# Fitting an antibody to a Pseudomonas DUF3892 protein

A tryptophan on a strand of the target, a DUF3892 domain-containing protein from Pseudomonas, touches both chains of our starting antibody Fv. Its broad indole ring offers a surface for packing, and a second tryptophan lies two residues along.

Target: MADVAVTCVTKPNVNSAHEHITHLGNPTAGWKWTREQVIQSIDAKSNTFYVQDPASGKKAYIGVVRENGKAAYLRTYADGQWNNNLLSLNQCPLG

Starting design: VH: QVQLVQSGAEVKKPGASVKVSCKASGYTFTNFKMHWVRQAPGQGLEWIGYIKPKNGNTYYNQKFKNRVTMTRDTSTSTAYMELSRLRSEDTAVYYCARYINLWNDPDSLKAIWGQGTTLTVSS VL: DIQMTQSPSSLSASVGDRVTITCKASQSLSSEGPLEVNWYQQKPGKAPKLLIYAVPYLYSGVPSRFSGSGSGTDFTLTISPVQAEDFATYYCQQLNDLPYTFGAGTKLELK

Modelled complex:
């Protein structure tokens, strides 16, 4: 199982919440996937994805949030708690 | 529509060289690597290498490193593969291919193969 | 180089069967990015056609009876149910470590 670092997200604006993240990626590693692709990869156990916390250097892994009546979305967690490390990432470059 | 159209069949003698062309249309040629793959009669697929059309940088499978040269002409959106010092075991169908790019999803999720170019190397 | 060992080399099936083809990498695929293992179908005289990209994703236009799975070194392509048009040769390829190696192929034949 590959352990894949995420360094960018795509969202409508800097203040957008997690459910508005549409893409996750890593420009240095040369990939950018839709949220749906990342969800499918996590569900299939093909890859694990993480954000490295700049303060602690620890990996915050990305999980799938599923709430009744809402589309699934992605969020980081550490120590059993959801957190906001995805929201602090830079926007993914355009093409 | 996205297409890769290759040059026609070639018959060569051992020791000669061949240059196969692959003309791309329907997409931005410089945004995608061009891969070359071959298949000897009755055999499996063999990856030869790729070229990045934007800057011309290449990677060759070590098996072919001293005999293969990949180039491109960005003004005609055409990739080329030249194989030198031909041997009878180079008899194969040669394909150019654009693979799915895992970046910028829309047109990146389209895989395209050329129709293939048959090379026959015989004395 | 990463060897992609494909098995079986050939098999026979009837329309309606469930078929599983495996591909094993000689070592874990290294990547700063996601695993990229593809599956292709090839019929005689034709270029390969992509079925599954970056396991497990189904390529656009490919029927849902094709599915891909796997991680680490072990990857599978499943066809269920087999249809008449599925008799062909199937290849895996890894695109994580250069050179991008193919498996040797699996020929699926009508029983």
């Amino acid at each position: 199982m590959a352990d894949v670092a995420v360094t960018c997200v795509t969202k409508p604006n800097v203040n957008s919440a997690h459910e508005h993240i549409t893409h996750l990626g890593n420009p240095t590693a040369g990939w950018k996937w839709t949220r749906e692709q990342v969800i499918q990869s996590i569900d299939a156990k093909s890859n694990t994805f993480y954000v490295q916390d700049p303060a602690s250097g620890k990996k915050a892994y990305i999980g799938v949030v599923r709430e009744n009546g809402k589309a699934a979305y992605l969020r980081t967690y550490a120590d059993g708690q959801w957190n906001n490390n995805l929201l602090s990432l830079n926007q993914c470059p355009l093409g | 529509q996205v297409q890769l159209v290759q040059s026609g069949a070639e018959v060569k003698k051992p020791g000669a060289s061949v240059k196969v062309s692959c003309k791309a249309s329907g997409y931005t040629f410089t945004n995608f690597k061009m891969h070359w793959v071959r298949q000897a009669p009755g055999q499996g697929l063999e990856w030869i290498g790729y070229i990045k059309p934007k800057n011309g940088n290449t990677y060759y499978n070590q098996k072919f490193k001293n005999r293969v040269t990949m180039t491109r002409d960005t003004s005609t959106s055409t990739a080329y593969m030249e194989l030198s010092r031909l041997r009878s075991e180079d008899t194969a169908v040669y394909y150019c291919a654009r693979y799915i790019n895992l970046w910028n999803d829309p047109d990146s999720l389209k895989a395209i193969w050329g129709q293939g170019t048959t090379l026959t190397v015989s004395s | 180089d990463i060897q992609m060992t494909q098995s079986p080399s050939s098999l026979s099936a009837s329309v309606g069967d469930r078929v599983t083809i495996t591909c094993k990498a000689s070592q874990s695929l290294s990547s700063e990015g996601p695993l990229e293992v593809n599956w292709y179908q090839q019929k005689p005289g034709k270029a390969p056609k992509l079925l599954i990209y970056a396991v497990p994703y189904l390529y656009s236009g490919v029927p849902s009876r094709f599915s891909g799975s796997g991680s680490g070194t072990d990857f599978t392509l499943t066809i269920s149910p087999v249809q008449a048009e599925d008799f062909a040769t199937y290849y895996c390829q890894q695109l994580n470590d250069l050179p991008y190696t193919f498996g040797a192929g699996t020929k699926l034949e009508l029983k």

All structures and effects on binding described here come from computational prediction, not from experiment. Binder residues are marked HC (heavy chain) or LC (light chain), and unmarked residues belong to the target. Numbering is sequential along each chain and follows no antibody scheme.

At the start, HC L102 and HC W103 in CDR-H3 rest against that first tryptophan, W31, as does LC P34 in CDR-L1. LC L35 contacts A2 and N47, while LC Y57 in CDR-L2 lies against W33, Q37 and Q40. Each mutant is made from, and compared with, the best design so far, called the reference.

## 1. HC N104S

HC N104S presumably leaves binding on par with the reference, and is not kept. Asparagine at this CDR-H3 position only grazes K32, and the smaller, still polar serine does the same.

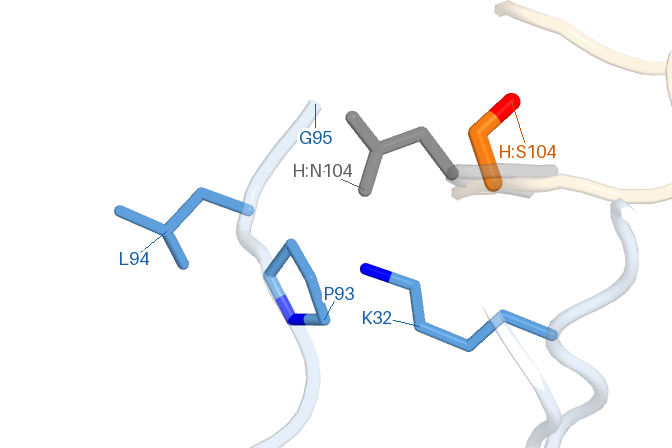
HC N104S, with the old side chain gray, the new one orange, and target K32, P93, L94 and G95 blue. Only one of the repeated predictions is pictured each time, with dashes for its possible hydrogen bonds; the discussion ignores those that don't recur across predictions.

## 2. HC L102I and LC P34M

The mutant carrying HC L102I and LC P34M is predicted to be a severely compromised binder. In the reference, the leucine packs against W31 and shares a backbone hydrogen bond with K32, while the proline nestles among V4, W31 and W33. The mutant cannot be placed reliably on the target, and neither replacement can be singled out.

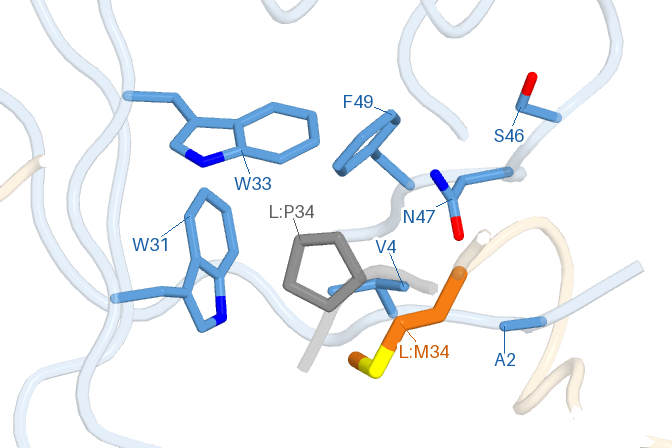
LC P34M overlaid on the reference pose, near target V4, W31 and W33.

## 3. LC P34D and LC Y53G

When LC P34D and LC Y53G are applied, binding is expected to weaken sharply. No dependable pose emerges. Aspartate would bring charge into the proline's nonpolar surroundings, and glycine removes a framework ring that only brushes Q37 but may support nearby loops. Either could contribute.

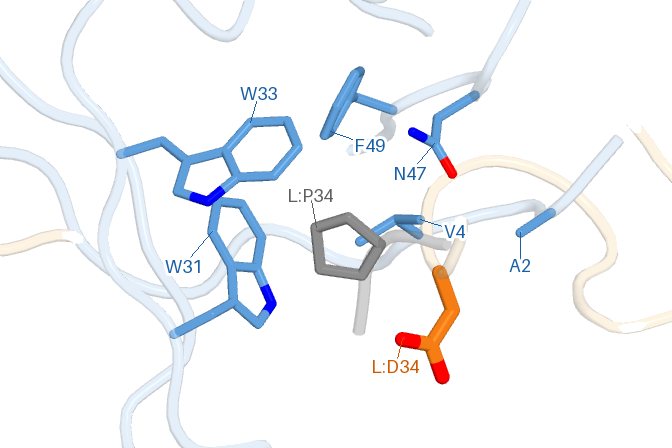
LC P34D overlaid on the reference pose, near target V4, W31, W33 and F49.

## 4. LC P34Q and LC V55I

LC P34Q with LC V55I presumably makes the binder far inferior to the reference. The CDR-L2 valine hardly reaches S46 and grows by just one carbon, so the polar glutamine looks the more disruptive change. With no trustworthy pose, this remains an inference.

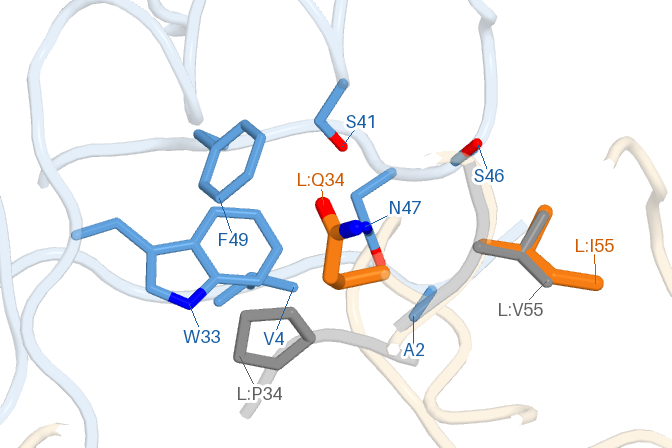
LC P34Q and LC V55I overlaid on the reference pose, near target V4, W33 and S46.

## 5. LC E32I and LC Y57W

The mutant with LC E32I and LC Y57W is modelled as a compromised binder. Isoleucine packs against A29, where glutamate only skimmed V4, A29 and W31. Tryptophan keeps the tyrosine's contacts with W33, Q37 and Q40 but lacks its hydrogen bond to the Q37 backbone. The larger ring may fit less well, though these contacts do not settle the cause.

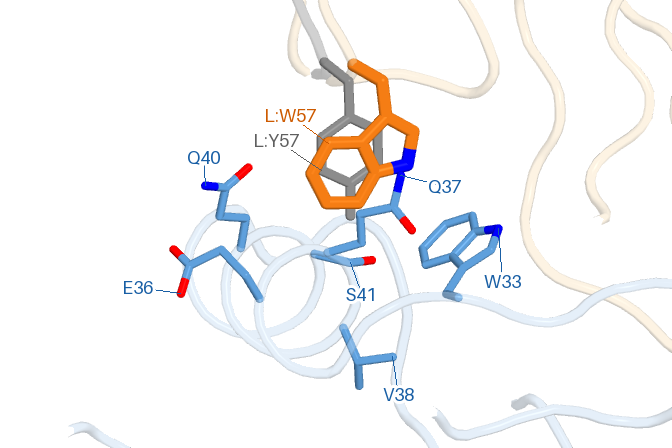
LC Y57W beside target W33, Q37 and Q40.

## 6. HC N104L and HC D105T

With HC N104L and HC D105T, binding is expected to strengthen, and this mutant becomes the reference. Where asparagine scarcely met K32, leucine packs against it and forms hydrogen bonds through its own backbone, including one to the K32 backbone. Threonine rests on G95, whereas aspartate had no lasting contact.

Lysine's long hydrocarbon stem is a reasonable partner for leucine, and backbone pairing may steady CDR-H3 along the target strand. Because the replacements arrive together, the credit belongs to the pair.

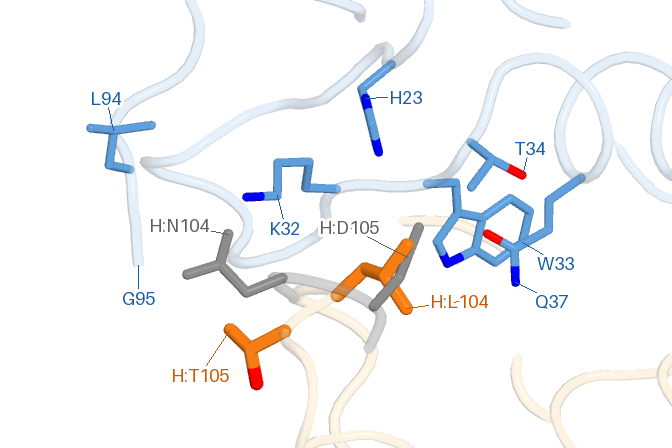
HC N104L and HC D105T beside target H23, K32, T34 and G95.

## 7. LC P34L

LC P34L alone makes predicted binding far inferior to the new reference. The proline's seat among V4, W31 and W33 gives way to an uncertain pose. Leucine is also nonpolar, so hydrophobicity seems insufficient. Proline's compact ring, or its restraint on the loop backbone, probably matters.

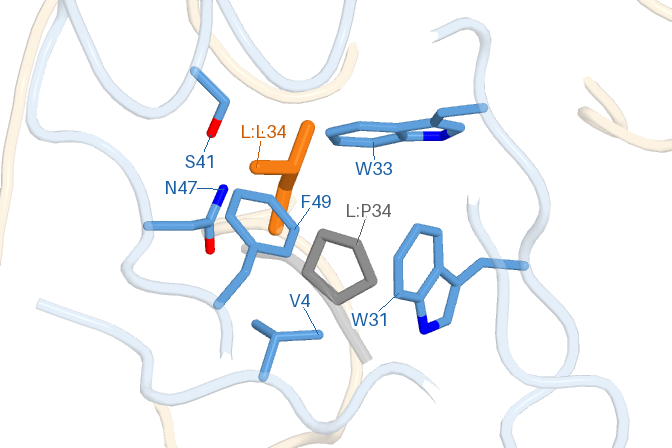
LC P34L overlaid on the reference pose, near target V4, W31 and W33.

## 8. LC G33E

Mutant LC G33E is computed to be a much poorer binder. Glycine lies at the very edge of contact with V4, A29 and W31, yet the glutamate version finds no reliable pose. A long, charged side chain may be hard to accommodate, or the loop may need glycine's backbone freedom.

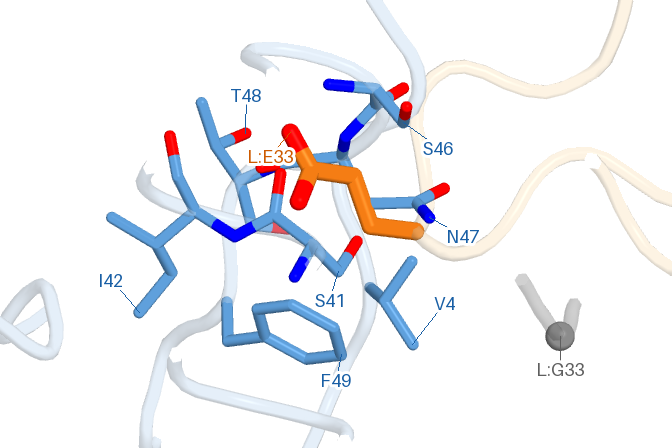
LC G33E overlaid on the reference pose, near target V4, S46, N47 and F49.

## 9. HC L104W and LC P34H

When HC L104W and LC P34H are applied, predicted binding weakens greatly. Bulky rings replace both the leucine on K32 and the proline against the target tryptophans. Crowding is plausible at either site, but there is no firm pose to tell us which.

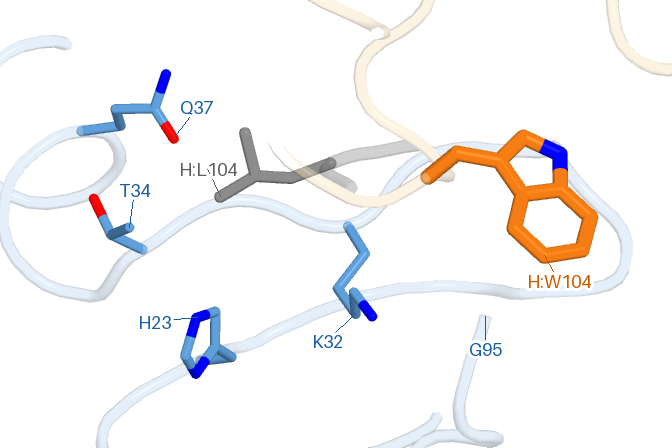
HC L104W overlaid on the reference pose, near target H23, K32 and T34.

## 10. LC P34D

LC P34D by itself presumably makes the binder far inferior to the reference. Again no credible pose appears, so aspartate does not need the framework change of mutant 3 to do harm. Losing the proline's fit against V4, W31 and W33 is the likely cause, perhaps compounded by burying a charge.

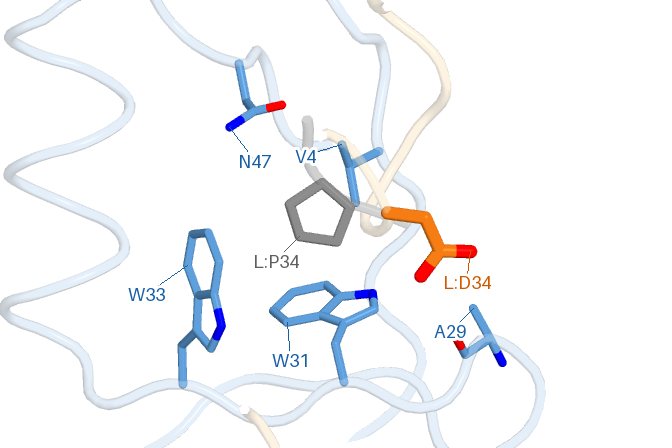
LC P34D overlaid on the reference pose, near target V4, A29, W31 and W33.

## 11. HC L102Y

Mutant HC L102Y is predicted to be a badly compromised binder. In the reference, leucine touches both W31 and W33 and pairs its backbone with that of K32. With tyrosine the placement becomes uncertain, possibly because the longer, rigid ring cannot fit while the backbones stay paired.

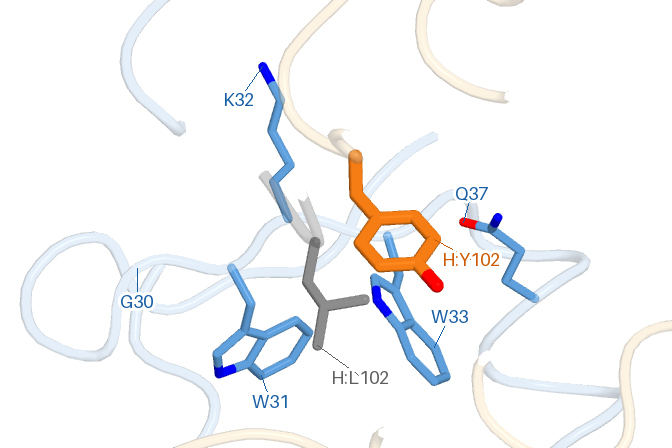
HC L102Y with target W31, K32 and W33.

## 12. HC W103M and LC G33I

With HC W103M and LC G33I, binding is expected to weaken. Methionine retains packing against P27, G30, W31 and K32, but loses the tryptophan's contact with P93 and its hydrogen bond to the G95 backbone. Isoleucine packs against A29 and W31, which glycine only grazed. The missing indole may outweigh that gain, although the two effects are not separated.

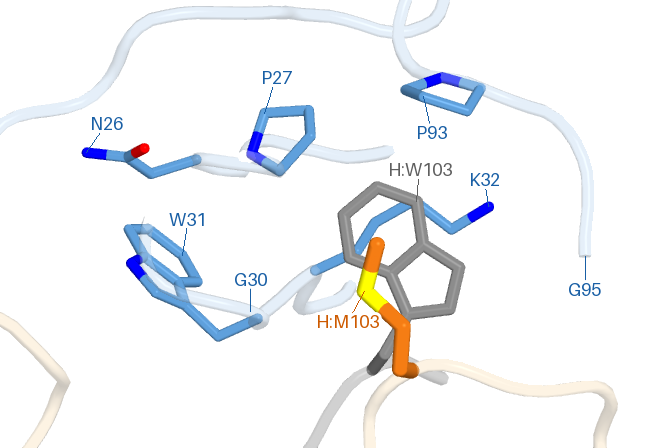
HC W103M beside target P27, W31, K32, P93 and G95.

## 13. LC Y57F

LC Y57F presumably makes the binder superior to the reference, and is carried forward. Phenylalanine keeps the packing against W33, Q37 and Q40 while giving up the hydrogen bond to the Q37 backbone. That bond is thus dispensable, and its loss is unlikely to explain mutant 5. The contacts do not account for the gain, but perhaps the hydroxyl costs more to strip of water than its bond repays.

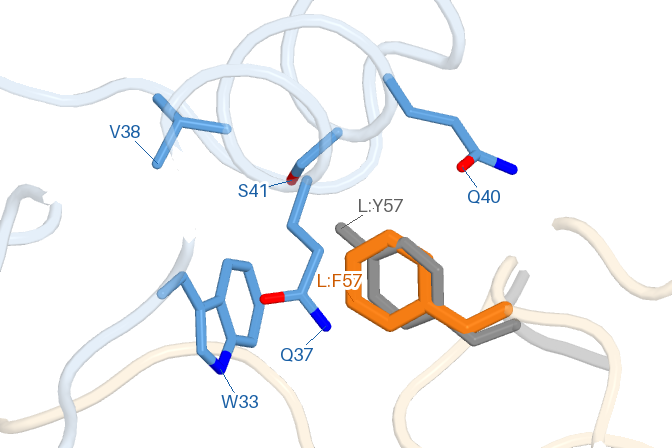
LC Y57F beside target W33, Q37 and Q40.

## 14. LC S31H

Mutant LC S31H is modelled as a binder equivalent to the reference, which stays unchanged. Serine just brushes D3, and histidine just brushes A2 and D3. This edge of CDR-L1 appears to have room to spare.

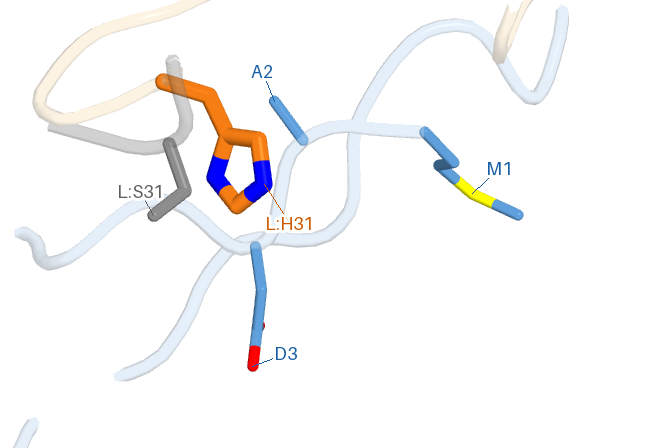
LC S31H beside target M1, A2 and D3.

## 15. LC P34E and LC L35V

When LC P34E and LC L35V are applied, binding is expected to fall steeply. No convincing pose remains to show what becomes of the leucine's packing against A2 or its backbone hydrogen bond to N47. Given mutants 7 and 10, losing the proline could suffice, but valine is not tested alone.

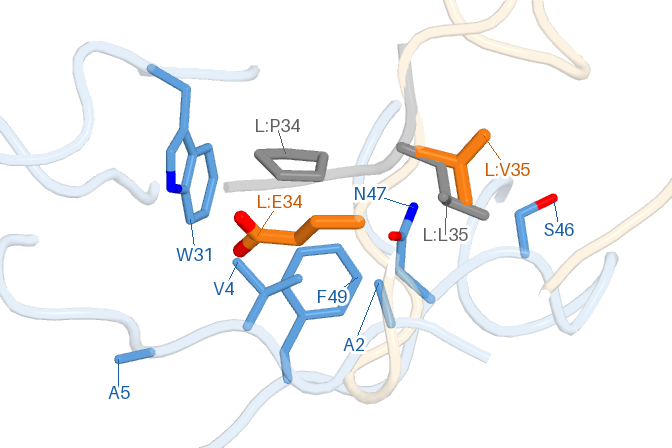
LC P34E and LC L35V overlaid on the reference pose, near target A2, V4, W31 and N47.

## 16. HC W103Q

HC W103Q makes predicted binding far inferior to the reference. Glutamine still touches G30 and W31 and hydrogen bonds to the G30 backbone, but the contacts with P27, K32, P93 and G95 vanish. Next door, HC L104 gains packing against W33 yet loses its hydrogen bonds to K32. The broad indole seems both to cover this patch and to hold the loop in register.

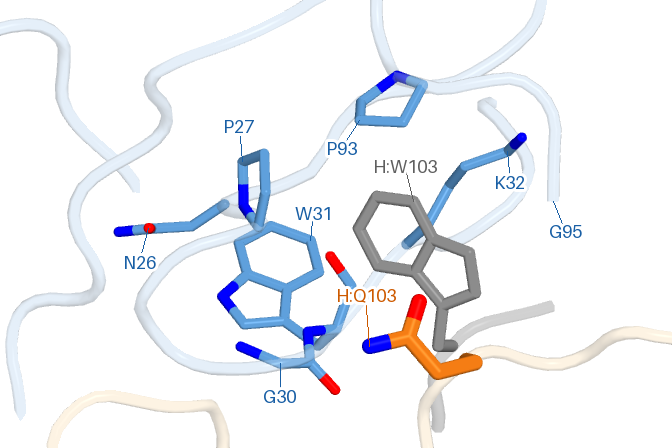
HC W103Q beside target P27, G30, W31, K32 and G95.

## 17. LC S31P

Mutant LC S31P is predicted to bind about as well as the reference, and is not adopted. Proline packs against A2 in place of serine's faint contact with D3. As with histidine, a change at this rim appears to count for little.

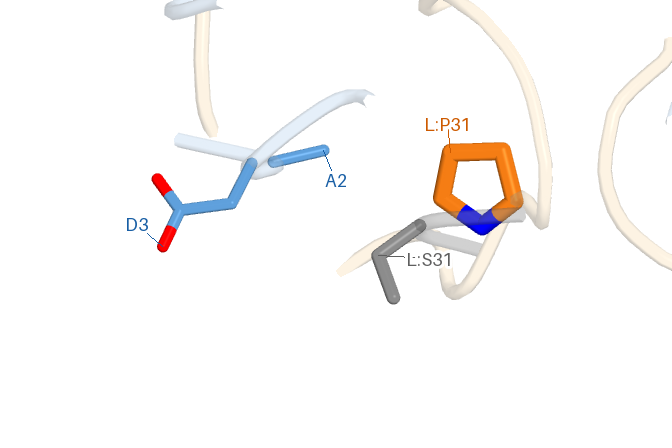
LC S31P beside target A2 and D3.

## 18. LC L35Q

With LC L35Q, binding is expected to persist essentially unchanged, so the reference stands. Glutamine preserves both the packing against A2 and the hydrogen bond to N47, which uses the binder's backbone and so need not depend on leucine. Framework residue LC S71 gains a hydrogen bond to the K45 backbone, without evident benefit.

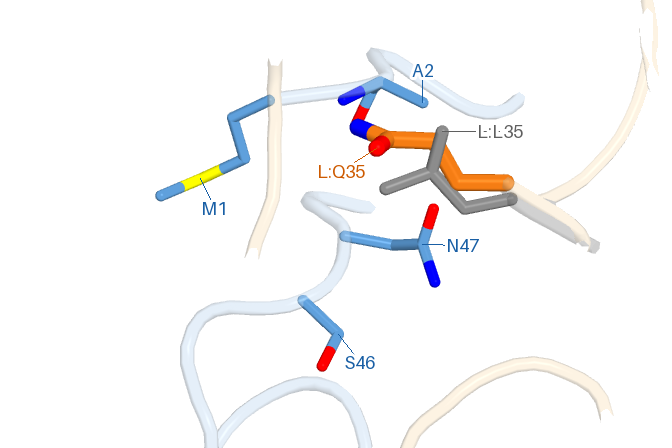
LC L35Q beside target M1, A2, S46 and N47.

## What this target wants from a binder

The best design is mutant 13, which carries HC N104L, HC D105T and LC Y57F. It is predicted to bind far better than the start, with a confidently modelled interface.

Final design: VH: QVQLVQSGAEVKKPGASVKVSCKASGYTFTNFKMHWVRQAPGQGLEWIGYIKPKNGNTYYNQKFKNRVTMTRDTSTSTAYMELSRLRSEDTAVYYCARYINLWLTPDSLKAIWGQGTTLTVSS VL: DIQMTQSPSSLSASVGDRVTITCKASQSLSSEGPLEVNWYQQKPGKAPKLLIYAVPFLYSGVPSRFSGSGSGTDFTLTISPVQAEDFATYYCQQLNDLPYTFGAGTKLELK

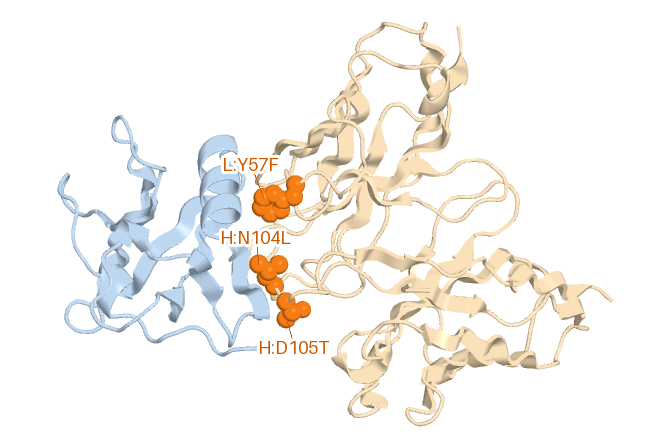
The final complex, with the target pale blue, the binder pale orange, and side chains that differ from the start as orange spheres.

The predictions favor close, largely nonpolar packing around the target strand from W31 to W33, together with backbone hydrogen bonds to K32. In CDR-H3, that means leucine at HC 102, tryptophan at HC 103 reaching from P27 to G95, and the pair HC L104 and HC T105 against K32 and G95.

On the light chain, they favor proline at LC 34 against V4 and both tryptophans, glycine before it, and phenylalanine at LC 57 against W33 and the helix bearing Q37 and Q40. LC P56 adds packing against Q40 and A44, and LC S71 against M1 and S46, though neither is varied. LC 31 and LC 35 tolerate some change, with no clear gain.

The predictions argue against tyrosine at HC 102, a smaller, flexible side chain at HC 103, and glutamate at LC 33. Most consistently, they argue against replacing LC P34: every mutant lacking it fares far worse, whether the newcomer is nonpolar, polar or charged.